Student: The target is the alkaline shock protein from Caloramator.

Target sequence: METEINVNEMGQVKIAPEVISLIASMAVSEVQGVSDLTAGFTGDMLEKVGVKSPGKGIKVQLGENEVLIDVYLIVEYGVVIPELAKEVQRKVKLSVETMTGINVTQVNVHIQGVNFQKEVKDDDKLKK

Starting minibinder: NIFFDMDLGGGIIRYMKIEYKDEDGNKITLELSENKGLSSEVIIEIAISFLESLLEDVVEDEEDKRKIREILELLRQ

This is the structural model for those sequences.
């Protein structure tokens, strides 16, 4: 006679860092003056074999009950960069906490470039 | 806290980094390099504008303000 023993240890639901980076990316796209998200590790032009770019421009360090987020940006020329950065910090923290329930302890903003080259103004009449 | 780092090569700015850390530990970092198509003059212009805005609207600590003013004086040379 054999007794079947079930181990009822319930695993925690794990939120993938990619989900957090997607939410953060969407929040960043809502901030006016952000030109692009860019991979902003080092400024060197060295390309590494096998380098992955998951969550372009967003780095997530997930802890037990909190998350630290790094955002790497190129901004439009002429924006007031510190004000833009604080708005990014606010929107990313709000969006991530609201959608995931995870506490965001830091949002670090890294301005890695400025897009000072704009399209010709007369292109408002650009036809398809 | 204010952190400033600049790498010069042959009289041009190859790299500049300015980092501000606020009371909550959040960082704002400006990191510019010439290999992204930015000239030294443009890098300096952006850095000055960034520091002026930090000084006027963001930074409250007097030591940080003094450091920003010193960096501004250096960049305006």
């Amino acid at each position: 006679m054999e007794t079947e023993i079930n181990v009822n240890e319930m695993g925690q639901v794990k939120i993938a860092p990619e989900v957090i980076s997607l939410i953060a990316s969407m929040a960043v796209s809502e901030v006016q003056g952000v030109s692009d998200l860019t991979a902003g590790f080092t400024g060197d032009m060295l390309e590494k074999v096998g380098v992955k770019s998951p969550g372009k421009g967003i780095k997530v360090q997930l802890g037990e009950n909190e998350v630290l987020i790094d955002v790497y940006l190129i901004v439009e020329y002429g924006v007031v960069i510190p004000e833009l950065a604080k708005e990014v910090q606010r929107k990313v923290k709000l969006s991530v906490e609201t959608m995931t329930g995870i506490n965001v302890t830091q949002v670090n903003v890294h301005i890695q470039g400025v897009n000072f080259q704009k399209e010709v103004k007369d292109d408002d009449k650009l036809k398809k | 806290n204010i952190f400033f780092d600049m790498d010069l090569g042959g009289g041009i700015i190859r790299y500049m980094k300015i980092e501000y850390k606020d009371e909550d530990g959040n960082k704002i970092t400006l990191e510019l390099s010439e290999n992204k198509g930015l000239s030294s003059e443009v890098i300096i212009e952006i850095a000055i504008s960034f520091l002026e805005s930090l000084l006027e609207d963001v930074v409250e600590d007097e030591e940080d303000k003094r450091k920003i003013r010193e960096i501004l004086e250096l960049l305006r040379q």

Tutor: All structures and binding outcomes here are computed predictions, not measurements.

Student: What does K27L+I46L+L54V do to the binder?

Tutor: Originally, Lys27 lies against target Asn108, Ile46 against target Val114, and Leu54 against target Pro82. With the mutations, predicted affinity is much lower than for the starting design. The contacts all persist, so they don't explain the loss.

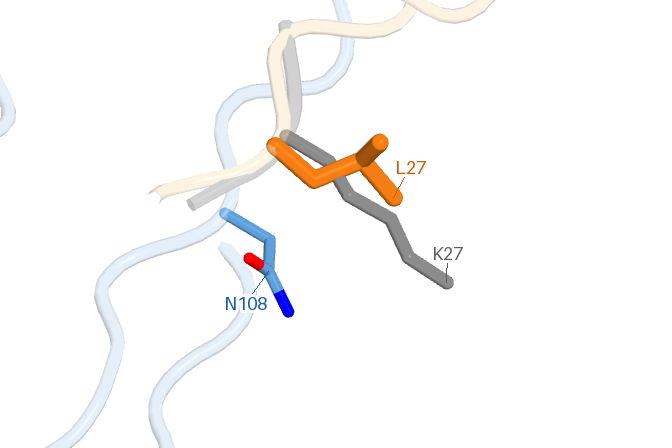
K27L beside target Asn108, with the old side chain gray, the new one orange and target residues blue. Dashes in these pictures mark polar contacts in a single prediction; a bond that most other predictions lack is treated as absent in the text.

Student: And K27R+L30Y+F50Y?

Tutor: Leu30, on the binder's third strand with Lys27, touches target Ile111, while Phe50, on its helix, covers target Ile81 and Pro82. This step is predicted to impair binding. Both tyrosines keep those partners; their hydroxyls may suit the nonpolar patch poorly.

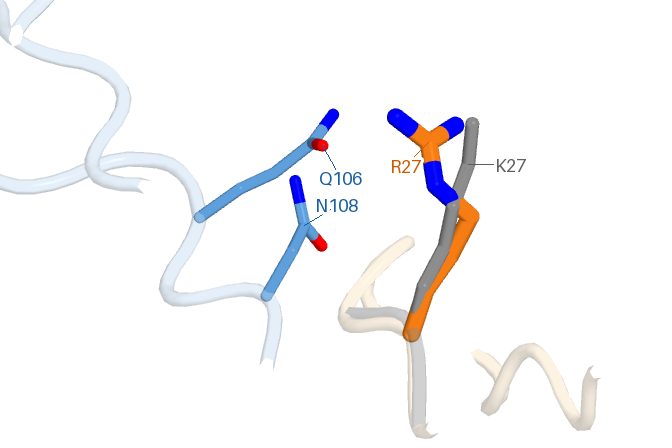
K27R with target Gln106 and Asn108.

Student: What about G25L+N35F+E45W?

Tutor: Binder Gly25 grazes target Gln106 and Asn108, Asn35 has no steady partner, and Glu45 hydrogen-bonds to target Tyr77. Predicted affinity is essentially unchanged, so the start remains the working design. Leucine now rests on Gln106 and tryptophan on Tyr77, apparently for no net benefit.

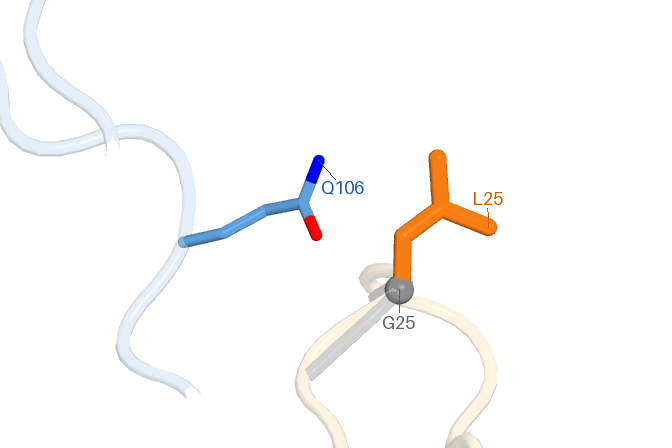
G25L next to target Gln106.

Student: How does L30A+E31I+L54F fare?

Tutor: Binder Leu30 and the backbone of Glu31 hold target Ile111, and Leu54 meets target Pro82. Predicted affinity is far lower. The backbone bond survives, but alanine hardly reaches Ile111, possibly leaving a cavity, and phenylalanine may crowd Pro82.

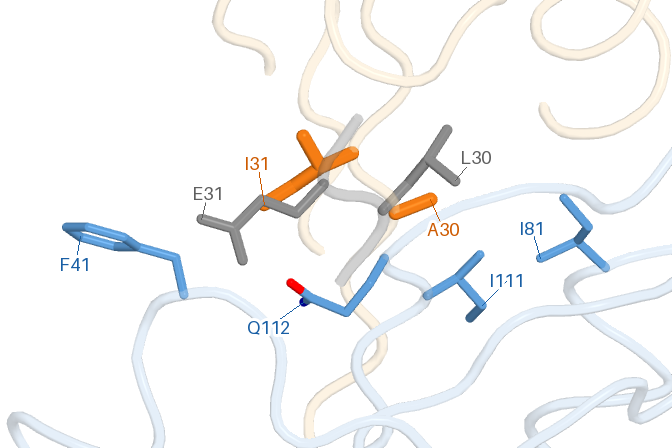
E31I+L30A among target Phe41, Ile81, Ile111 and Gln112.

Student: What happens with K27G+I28L+E31D?

Tutor: Binder Lys27 and Glu31 make backbone bonds to a target strand, and Ile28 leans on Ala85 and Lys86 of a target helix. The mutations are predicted to impair binding. Those bonds remain, but glycine loses the packing on target Asn108, and leucine shifts to target Pro82, Ala85 and Val109. Glycine's flexibility may also loosen the strand.

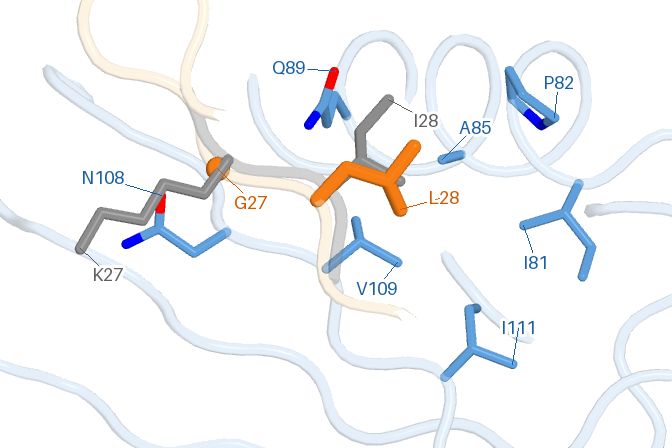
K27G+I28L with target Pro82, Ala85, Asn108 and Val109.

Student: And D22Y+I46Y+L54M?

Tutor: Asp22, on the binder's second strand, skims target Lys86, while Ile46 and Leu54 cover target Val114 and Pro82. Predicted affinity is lower. Binder Tyr46 spreads across target Tyr77, Val114 and Phe116, but binder Leu38 loses Phe116, suggesting that the ring displaces a neighbor.

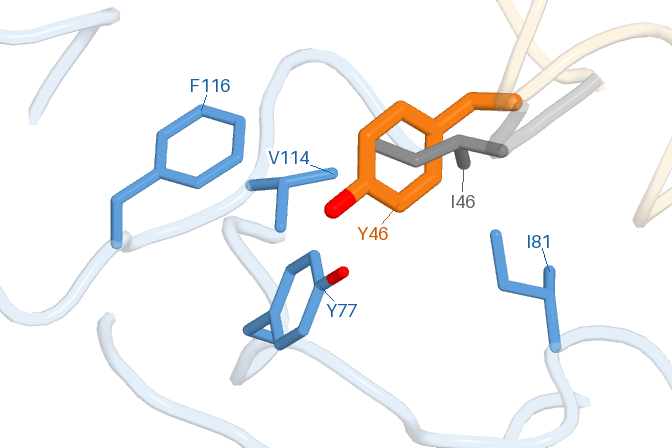
I46Y amid target Tyr77, Ile81, Val114 and Phe116.

Student: What does E31L+F50I+D57Y do?

Tutor: Binder Glu31 bonds to target Ile111, Phe50 spans target Ile81 and Pro82, and Asp57 sits near the similarly charged target Glu83. The step is predicted to impair binding severely. Tyrosine removes that repulsion and touches target Val80 and Glu83, but isoleucine misses Pro82. Losing the broad phenyl ring may outweigh any electrostatic relief.

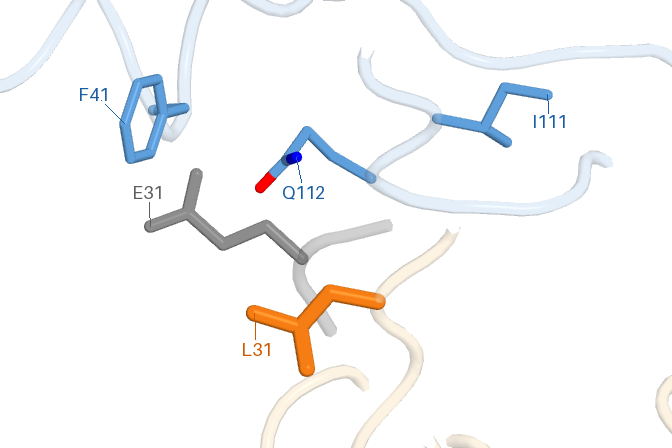
E31L near target Phe41, Ile111 and Gln112.

Student: How about D24F+I28D+I46Y?

Tutor: Asp24, in a binder loop, brushes target Thr105; Ile28 sits on the target helix, and Ile46 on target Val114. Predicted affinity is much lower. The binder cannot be placed reliably, so there are no contacts to interpret. Burying a charge at position 28 is one plausible cost.

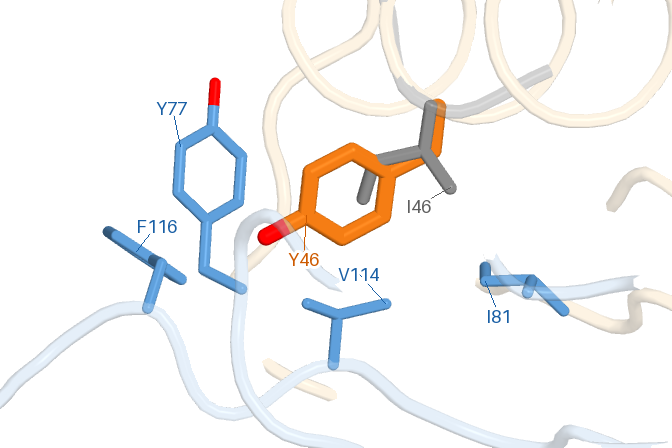
I46Y, overlaid on the working design's pose, with target Tyr77, Ile81, Val114 and Phe116.

Student: And E31D+S33R+G37E?

Tutor: Binder Glu31 has its backbone bond to target Ile111, while Ser33 and Gly37 lack lasting contacts. Predicted affinity is higher, and this becomes the working design. Aspartate keeps the bond, arginine finds no steady partner, and Glu37 only grazes target Phe116, so the contacts leave the gain unexplained.

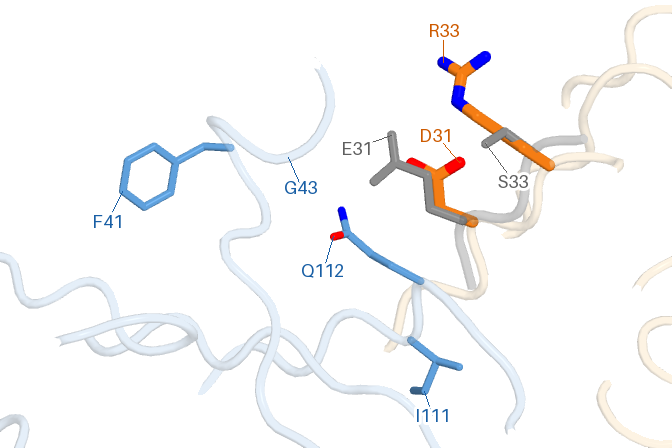
E31D+S33R with target Phe41, Gly43, Ile111 and Gln112.

Student: What comes of I28W+D31Q+I46Q?

Tutor: Binder Ile28, Asp31 and Ile46 meet target Ala85, Ile111 and Val114, respectively. Predicted affinity is far lower than for the new working design. No trustworthy arrangement emerges. Tryptophan may be too bulky against the helix, and glutamine too polar for Val114.

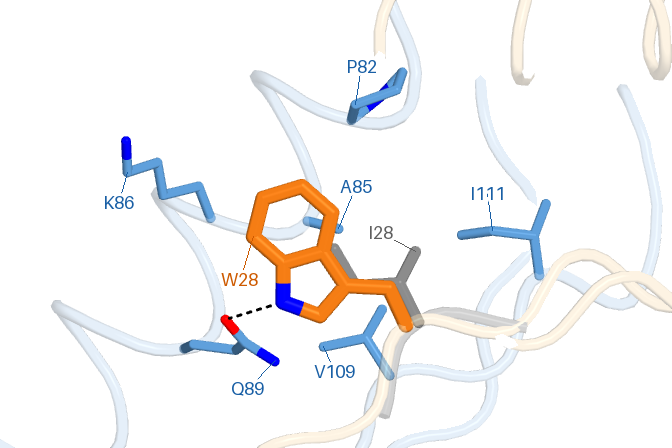
I28W with target Pro82, Ala85, Lys86 and Gln89.

Student: What about F50L+L54V+V58Q?

Tutor: Along the binder helix, Phe50 and Leu54 share target Pro82, and Val58 touches target Lys86. Together the mutations are predicted to impair binding. Leucine retains the partners at position 50, but Val54 and Gln58 make no steady contact, which probably thins the packing between the helices.

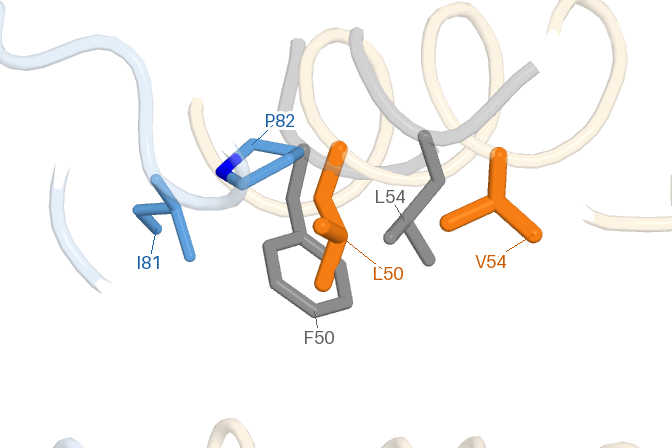
F50L+L54V beside target Ile81 and Pro82.

Student: And N26G+L38Q+D57E?

Tutor: Binder Asn26 hydrogen-bonds to the backbone of target Val107, Leu38 rests on target Phe116, and Asp57 neighbors target Glu83. Here predicted affinity is lower. Glycine loses the bond, glutamine trades Phe116 for a bond to the backbone of target Val114, and the like charges remain. The new bond may not repay those losses.

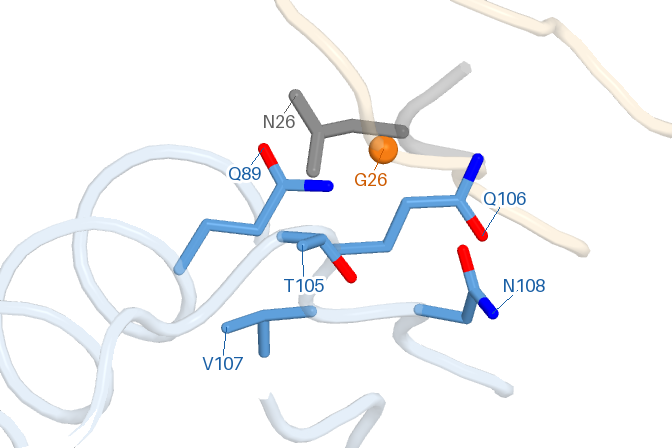
N26G near target Gln89, Val107 and Asn108.

Student: How does I28M+E37M+L54A turn out?

Tutor: Binder Ile28 and Leu54 press on target Ala85 and Pro82, while Glu37 skims target Phe116. A large impairment of binding is predicted. Met28 reaches Pro82 as well as Ala85, and Met37 settles on Phe116, but alanine loses contact. Flexible methionine may be a poor substitute for compact isoleucine.

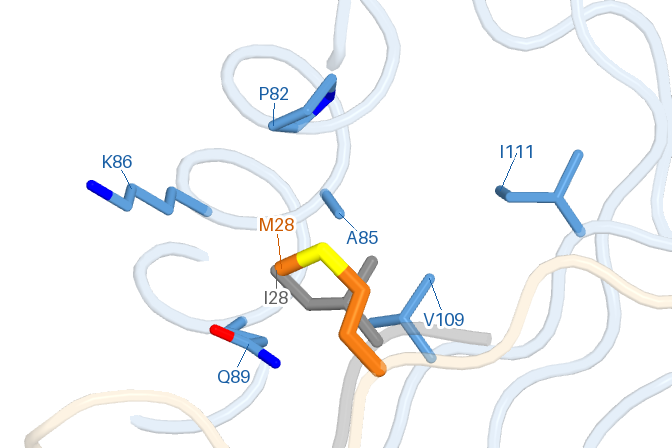
I28M among target Pro82, Ala85, Lys86 and Val109.

Student: What does E45S+I46L+L54G give?

Tutor: Binder Glu45 only brushes target Tyr77 in the working design, while Ile46 and Leu54 hold target Val114 and Pro82. Predicted affinity is lower. Leucine keeps Val114, serine has no partner, and glycine scarcely meets Pro82. Glycine could cost both packing and helix stability.

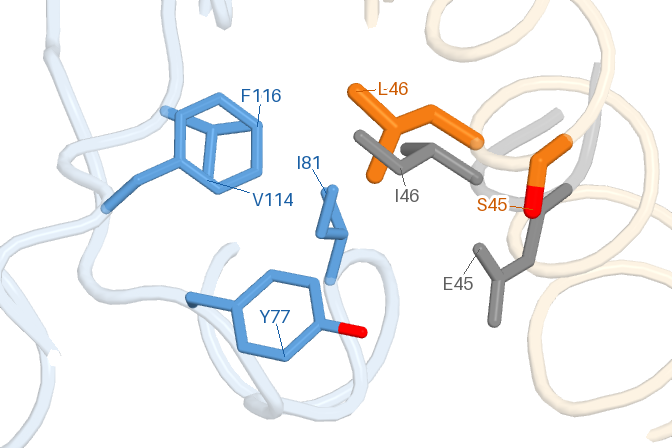
I46L+E45S with target Tyr77, Ile81, Val114 and Phe116.

Student: And D24E+G25L+I28M?

Tutor: Binder Asp24 and Gly25 lightly touch target Gln106, and Ile28 sits on target Ala85. This step is predicted to impair binding greatly. Leucine lies against Gln106 and methionine adds target Pro82 and Lys86, so the contacts offer no clear cause. G25L appeared earlier in a neutral step, which casts suspicion on I28M without isolating it.

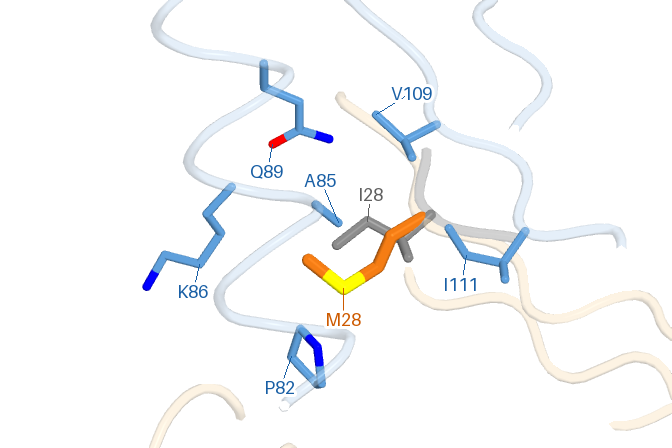
I28M beside target Pro82, Ala85, Lys86 and Gln89.

Student: What about T29V+D31E+V58I?

Tutor: Binder Thr29 pairs through its backbone with target Val109 and Ile111 and lies against target His110. Binder Asp31 also bonds to Ile111, and Val58 touches target Lys86. The combination is predicted to improve binding and becomes the working design. Val29 keeps threonine's contacts, Glu31 and Arg33 now rest on target Phe41, and Ile58 only grazes the target helix. Valine's preference for strands and the Phe41 contacts may both help.

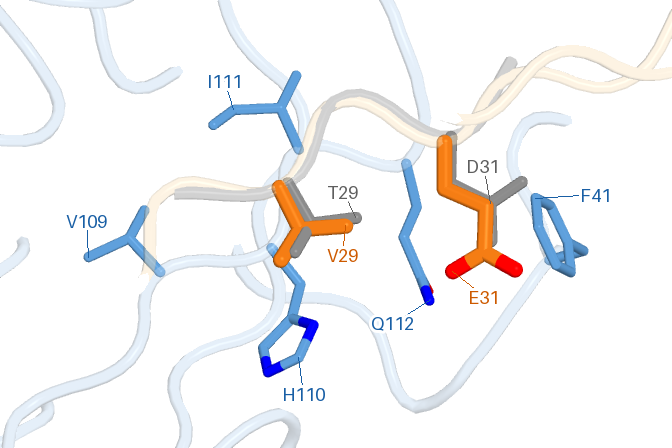
T29V+D31E with target Phe41, Val109, His110 and Ile111.

Student: Which design is best overall?

Tutor: That one, with higher predicted affinity than the start. It carries T29V+S33R+G37E+V58I, with position 31 back to glutamate.

Final sequence: NIFFDMDLGGGIIRYMKIEYKDEDGNKIVLELRENKELSSEVIIEIAISFLESLLEDIVEDEEDKRKIREILELLRQ

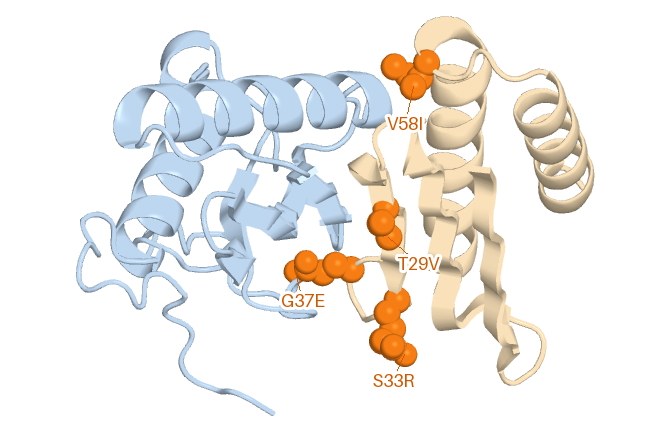
The final complex, with the target pale blue, the binder pale orange and side chains that differ from the start as orange spheres.

Student: So what does this target want from a binder?

Tutor: The predictions favor a strand whose backbone, at positions 27, 29 and 31, pairs with target Val109 and Ile111. Around it they favor closely fitting nonpolar side chains: Ile28 on target Ala85, Leu30 on target Ile111, Leu38 on target Phe116, Ile46 on target Val114, and Phe50 and Leu54 around target Pro82.

At the edges, the best model has Asn26 bonding to target Val107, Asp22 forming a salt bridge with target Lys86, and the long side chains of Glu31 and Arg33 over target Phe41.

Mutations come in groups, so individual blame is uncertain. Still, every step that replaces binder Ile28, Leu30, Ile46, Phe50 or Leu54 has lower predicted affinity, even with similar side chains. The predictions favor refining the surroundings of that core, and avoiding cavities, extra bulk or polar groups within it.